# An antibody Fv against a bacterial Ig-like domain-containing protein

The binder covered several strands and loops of its target, a bacterial Ig-like domain-containing protein. This surface included an aromatic patch, a strand with exposed backbone, and a group of arginines.

Target: MDPDGNPYKVYVNVCAEFNADGSLVPLSFVWEDGTRYTIDRVTDVRLAASLKAGGIGMRYTCRVRGRLTYLFLDDNRWFMERKGV

Starting Fv: VH: QVQLVQSGAEVKKPGSSVKVSCKASGGTFSNYAYSWVRQAPGQGLEWMGGIIPYYDVTNYAQKFQGRVTITADESTSTAYMELSSLRSEDTAVYYCARDGTGDDDEFFVNTGQFGIWGQGTTVTVSS VL: QSALTQPASVSASPGQSITISCTGTSSNDLSYNYVSWYQQHPGKAPKLLIFDDSKRASGVSHRFSGSKSGNTASLTISGLQAEDEADYYCSSLAGNFKIVFGTGTKVTVL

Predicted starting complex, target first:
């Protein structure tokens, strides 16, 4: 779902909680196949400087279905990165 | 189709270091997690640490923190584990393993489930 | 740090069924993480049998099944055969990208 032709970058719809203290907690995302994944827990949030997709964004380490994945937020857009091809 | 091929057996003296290699072939390397697991003679499997080369993320078991260094070279599709200050109790077979189990892994960076293992590298520490 | 707890050994005659338990700790509660199971024959690398608590890896016999209830995972081998004589290990995530193995179970076919 990346219009600039980057095969690893996948923009995803995210349901998130915007808290009164200014924090942002992602709660679920929709993968490119239409499946909604609930985020069971965010275990780390940090600025990530280098991505396959390029640029700098906030990286959320998410526990999903007993496993770990990354969810990225850059310029108000959420994306994930495919594993290998 | 994906294979992990490890470097050959090593005999080391106490106090020295060993560096074991694990070359991945037949697939994409950099955004899979690779772990090192050892097994002393007659003992169980012991996780030492792992790396996700693309993200340059490493994690080590507390027991090995300070003695183990795990690195990767994306240009050669090779992960490395170096263990320093060797002792006789470090005598073991050292395995590398790739995290992941199939289709469910297309965006997971760490599942804790190892579908592909190297053949193992025997390291003997003796005086 | 702490390994998952497995019985040290289990034995049975050919054709019987056995169950190997894998119990977590308070710091490694298996109710929150998927469990995988590995078979290891002497001198060989471990082989993935079961992942996601109960899914068989490709090429694994239907005689192997996995389940989990609370903090305890189980591997059941039905129709025990001589080639099932091996060591068996469970594993799960243990917070912050760390991984833990069980203590291992030696299965003997009588």

Numbering is sequential along each chain and follows no antibody scheme. All structures and outcomes came from prediction, and none was measured in a laboratory. Each step was built on and compared with the template, the best design so far.

## Heavy-chain loops and the aromatic patch

Step 1 combined heavy-chain Phe108 to Val and Thr111 to Tyr with light-chain Phe97 to Tyr. On the target, Phe108 had touched Val64, Arg67 and Lys83, Thr111 had touched Arg67, and Phe97 had covered Thr61, Leu68 and Tyr70. Predicted affinity was far lower. No reliable pose emerged, and no single mutation could be blamed.

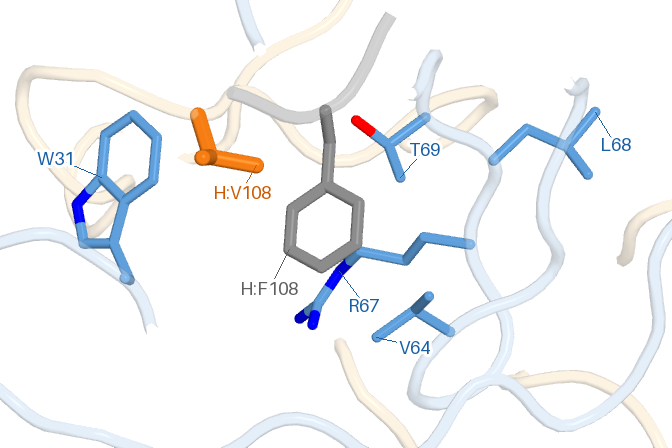
Heavy-chain Phe108 (gray) to Val (orange), overlaid on the template's pose, with target Val64, Arg67 and Leu68 in blue. Each close-up shows one of several predicted models, with close polar atoms joined by dashes; the text goes by what most predictions agree on, which may be fewer bonds.

Step 2 changed heavy-chain Tyr54 to His, Glu106 to Met and Phe107 to Leu. Tyr54 had contacted target Lys52 and Glu81, and Glu106 target Trp31 and Lys83. Phe107 had nestled into the target's aromatic patch of Phe29, Trp31 and Tyr37, with Thr69 and Met80. The modelled interaction became much weaker. His54 kept its partners, but Met106 took over the patch and lost its Lys83 backbone bond, while Leu107 shifted toward target Glu81. This rearrangement may have been costly.

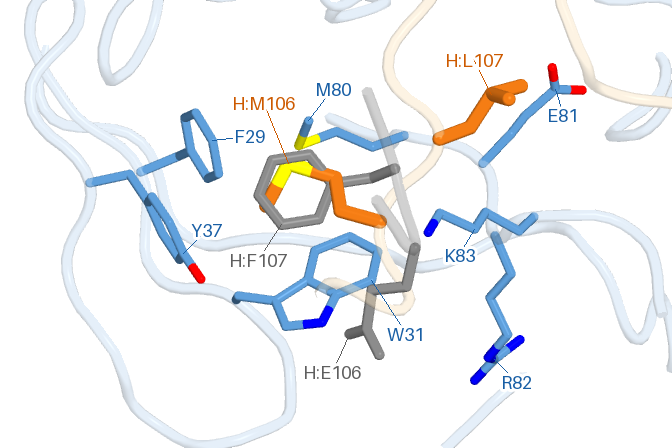
Heavy-chain Phe107 to Leu and Glu106 to Met, with target Phe29, Trp31, Tyr37 and Glu81.

Step 3 mutated heavy-chain Tyr34, which had no consistent target contact, to Ile. Predicted affinity was essentially unchanged, and Tyr stayed. Ile made no lasting contact either, which probably explained the indifference.

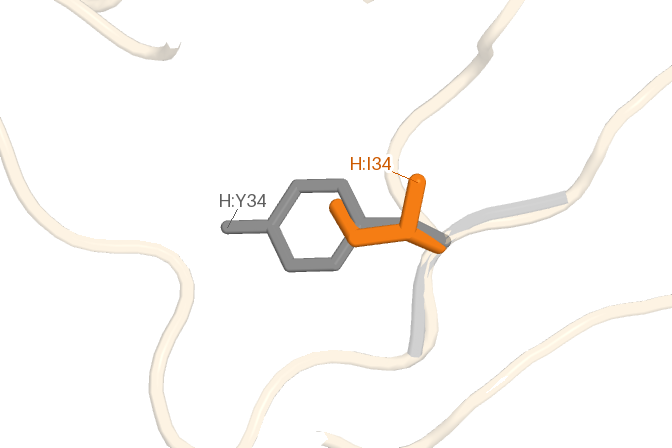
Heavy-chain Tyr34 to Ile, with no target residue near enough to show.

Step 4 took heavy-chain Asp99, which only grazed target Lys83, to Tyr. The variant was predicted to bind far more weakly and could not be placed with confidence. So faint a contact did not explain the loss; perhaps the bulky ring disturbed the shape of CDR-H3.

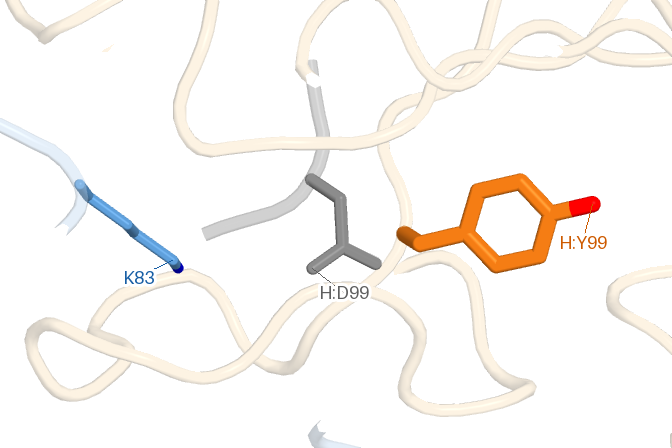
Heavy-chain Asp99 to Tyr beside target Lys83.

Step 5 changed heavy-chain Thr28 to Phe, Tyr55 to Pro and Thr111 to Arg. Thr28 had lacked a steady partner, Tyr55 had rested on target Tyr70 and Phe72 and hydrogen-bonded to Glu81, and Thr111 had touched target Arg67. The set was computed to be highly unfavorable, with no dependable pose. Lost aromatic packing and repulsion between arginines were both plausible causes.

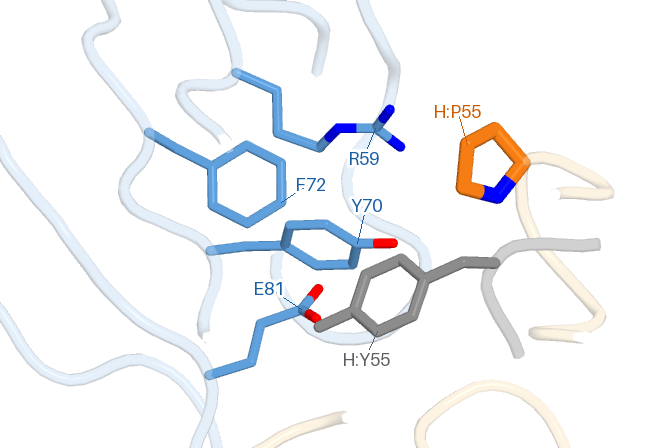
Heavy-chain Tyr55 to Pro, with target Tyr70, Phe72 and Glu81.

Step 6 mutated only heavy-chain Phe107, the occupant of the aromatic patch, to Gln. Predicted affinity fell steeply, and the binding pose became uncertain. A polar amide was probably a poor substitute for a ring among such hydrophobic neighbors.

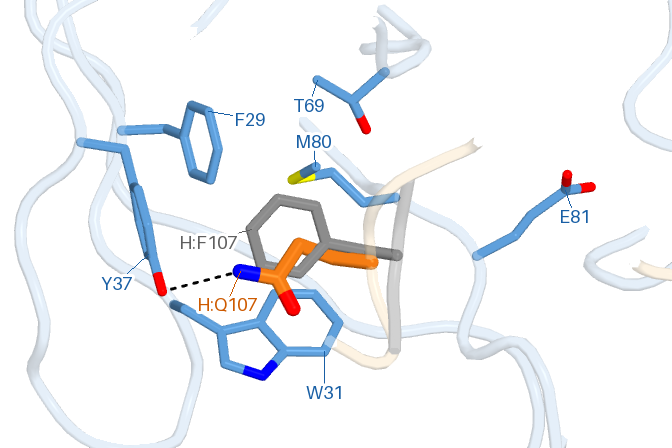
Heavy-chain Phe107 to Gln, with target Phe29, Trp31, Tyr37 and Met80.

## The arginine-rich surface and CDR-H3

Step 7, still on the starting Fv, changed light-chain Phe97 to Asp. The ring had lain against target Thr61, Leu68 and Tyr70. The modelled interaction got stronger, and this variant became the template. Asp97 kept contact with Leu68, hydrogen-bonded to target Thr43 and formed a salt bridge with target Arg63. The light-chain backbone also gained hydrogen bonds, from Leu93 and Ala94 to Arg63 and from Gly95 to target Arg41. A small acid apparently let CDR-L3 settle against this basic surface.

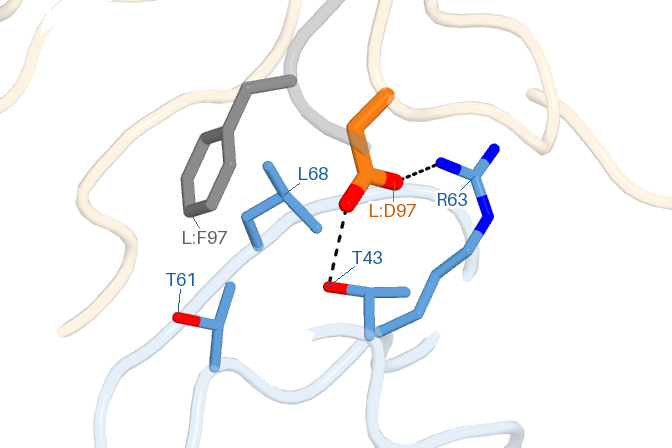
Light-chain Phe97 to Asp, the old binder overlaid on the new pose, with target Thr43, Thr61, Arg63 and Leu68.

Step 8 combined heavy-chain Tyr34 to Ile and Phe108 to Leu with light-chain Tyr32 to Gly. Tyr34 had no steady partner, the Phe108 ring had touched target Val64 and Arg67, and Tyr32 had brushed target Gly66. The variant was predicted to bind more tightly, and all three mutations entered the template. Leu108 lost Val64 but kept Arg67 and a backbone hydrogen bond to target Lys83. Gly32 skimmed target Arg65 and Gly66, and heavy-chain Thr28 lost a hydrogen bond to target Val85. These contacts did not explain the gain.

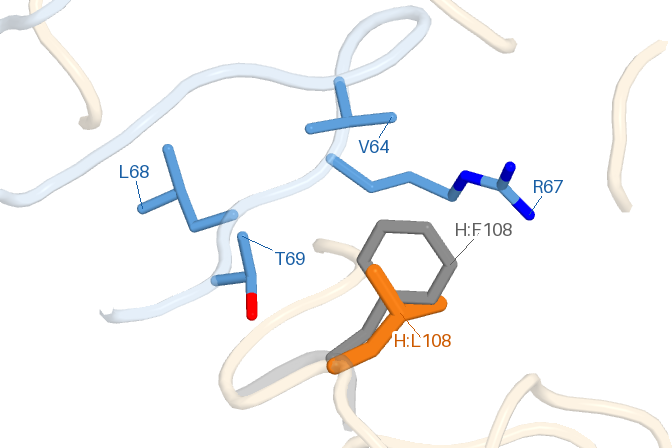
Heavy-chain Phe108 to Leu, with target Val64, Arg67, Leu68 and Thr69.

Step 9 changed heavy-chain Glu106 to Asp, Phe107 to Tyr and Leu108 to Phe. Glu106 had touched target Trp31 and formed a salt bridge with Arg82, Phe107 had filled the aromatic patch, and Leu108 had leaned on target Arg67. Predicted affinity was lower. Asp106 lost Trp31 and the salt bridge, Tyr107 hydrogen-bonded to target Tyr37 but lost Phe29, and Phe108 regained target Val64. The acid's shorter reach or the added hydroxyl could have been responsible.

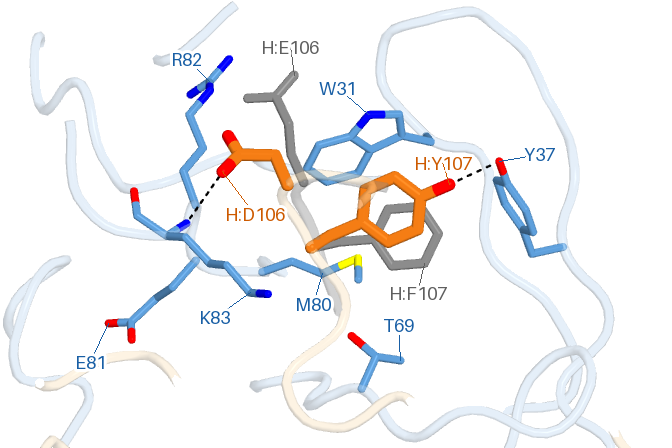
Heavy-chain Phe107 to Tyr and Glu106 to Asp, with target Trp31, Tyr37, Met80 and Arg82.

Step 10 took light-chain Gly32, in faint contact with target Arg65 and Gly66, to Asp. The mutation was computed to be about neutral and was not kept. Asp32 only brushed Gly66, so its charge seemed to find no partner.

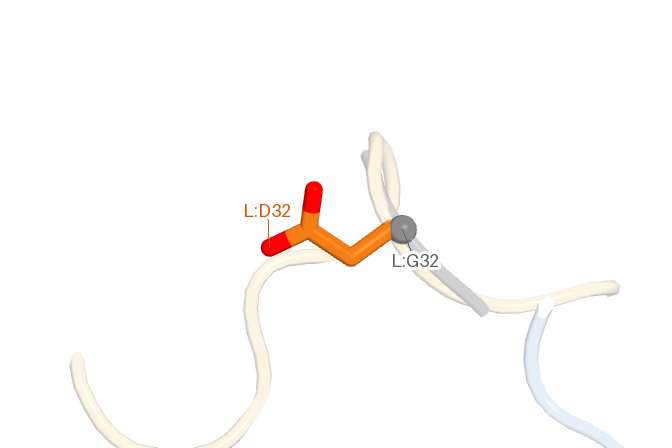
Light-chain Gly32 to Asp, with no target residue within drawing range.

Step 11 combined heavy-chain Thr28 to Ser and Leu108 to Phe with light-chain Ala94 to Gly. Thr28 had grazed target Val85, Leu108 had touched target Arg67, and the Ala94 backbone had bonded to target Arg63. The modelled interaction held roughly steady, and the template stood. Those contacts persisted, Phe108 added target Val64, and heavy-chain Asp104 gained a salt bridge with Arg67. Position 108 appeared to accept Leu or Phe, so Leu could not be credited with the gain in step 8.

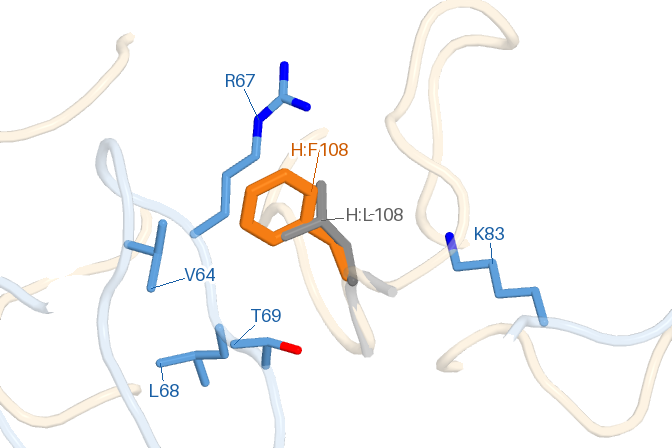
Heavy-chain Leu108 to Phe, with target Val64, Arg67 and Lys83.

## CDR-H2 and the exposed strand

Step 12 mutated heavy-chain Tyr54 to Gln. The tyrosine had lain against target Lys52 and hydrogen-bonded to target Glu81. Predicted affinity hardly moved, and Tyr was retained. Gln made both contacts, suggesting that a hydrogen-bond donor with enough reach could do without the ring.

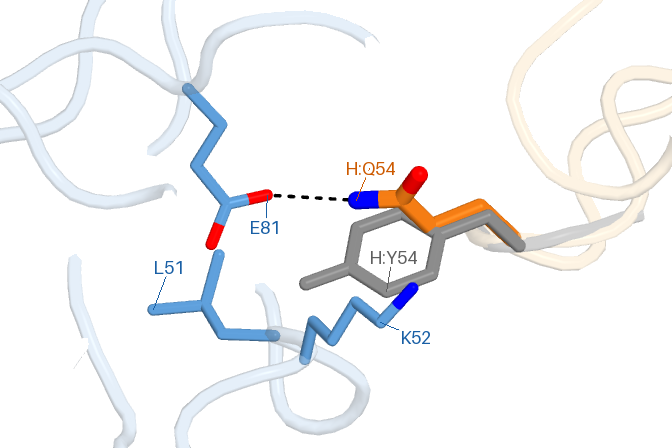
Heavy-chain Tyr54 to Gln, with target Leu51, Lys52 and Glu81.

Step 13 combined heavy-chain Val109 to Ala and Thr111 to Asn with light-chain Gly95 to Arg. Val109 had paired backbones with target Leu68 and packed along that strand through Tyr70. Thr111 had touched target Arg67, and the Gly95 backbone had bonded to target Arg41. Together the mutations were expected to hurt badly. Ala109 lost the pairing and, like Asn111, touched only Arg67, while Arg95 brought positive charge near Arg41. Lost strand contact or repulsion may each have contributed.

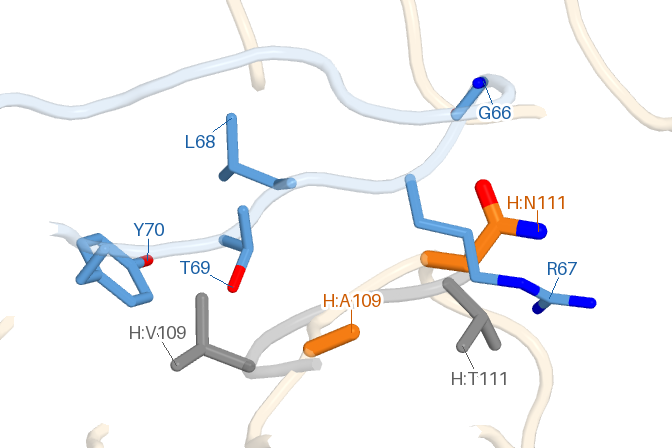
Heavy-chain Val109 to Ala and Thr111 to Asn, with target Arg67, Leu68, Thr69 and Tyr70.

## The light-chain loops

Step 14 changed light-chain Tyr34, which had rested against target Arg65 and Arg67, to Asp. The modelled interaction was far weaker. Asp34 formed a salt bridge with Arg67, but the packing against both arginines was gone. An ion pair probably could not replace the broad contact an aromatic ring offers arginine.

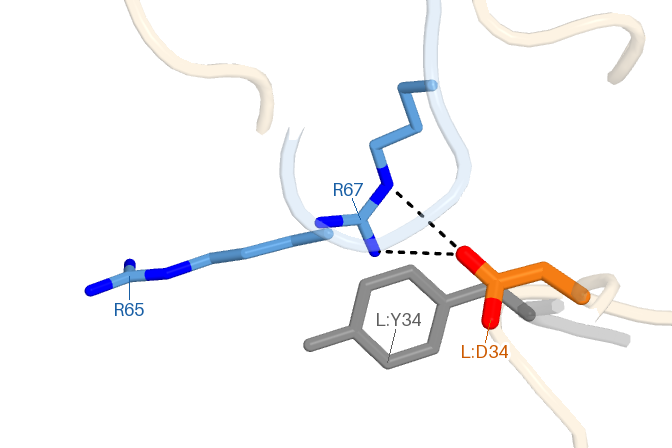
Light-chain Tyr34 to Asp, with target Arg65 and Arg67.

Step 15 took light-chain Leu93 to Tyr. Leu had touched target Leu68 and bonded through its backbone to target Arg63. The variant was predicted to bind more weakly. Tyr93 made only glancing contacts, and light-chain Ala94 and Gly95 lost their backbone bonds to the target. The larger side chain likely unseated CDR-L3.

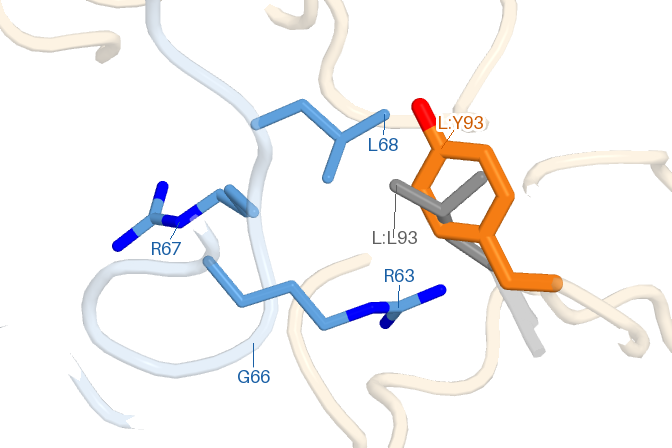
Light-chain Leu93 to Tyr, with target Arg63, Gly66 and Leu68.

## The whole interface

The best design came from step 8, with far higher predicted affinity than the start and a confidently modelled interface. It carried heavy-chain Tyr34 to Ile and Phe108 to Leu, plus light-chain Tyr32 to Gly and Phe97 to Asp.

Final Fv: VH: QVQLVQSGAEVKKPGSSVKVSCKASGGTFSNYAISWVRQAPGQGLEWMGGIIPYYDVTNYAQKFQGRVTITADESTSTAYMELSSLRSEDTAVYYCARDGTGDDDEFLVNTGQFGIWGQGTTVTVSS VL: QSALTQPASVSASPGQSITISCTGTSSNDLSGNYVSWYQQHPGKAPKLLIFDDSKRASGVSHRFSGSKSGNTASLTISGLQAEDEADYYCSSLAGNDKIVFGTGTKVTVL

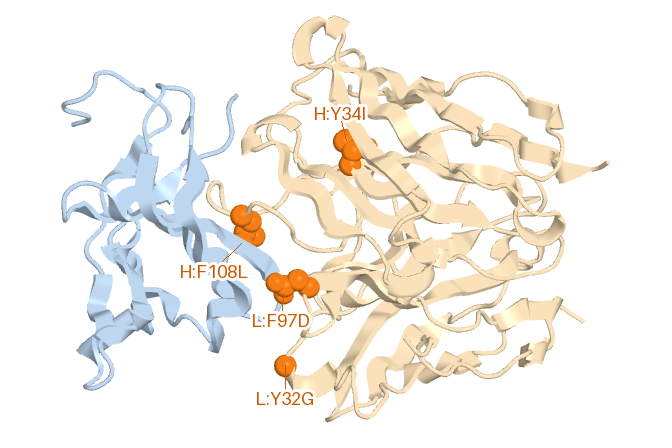
The final complex, target pale blue and binder pale orange, with mutated side chains as orange spheres.

In the heavy chain, the predictions favored Phe107 in the target's aromatic patch. The preferred designs also had Glu106 reaching target Arg82, Leu or Phe at 108, Val109 and Asn110 paired with the target Leu68 backbone, and Tyr55 against target Tyr70 and Phe72, although none of these was tested alone. Position 54 accepted Tyr or Gln as a donor to target Glu81.

In the light chain, the predictions favored Asp97 by target Arg63 and Thr43, aliphatic Leu93 against target Leu68, and aromatic Tyr34 against target Arg65 and Arg67. They disfavored a polar amide at heavy-chain 107, a bulky ring at heavy-chain 99 or light-chain 93, and possibly positive charge near the target's arginines. An added acid was predicted to help where it also gained hydrogen bonds, and to hurt where it replaced a ring lying against arginines.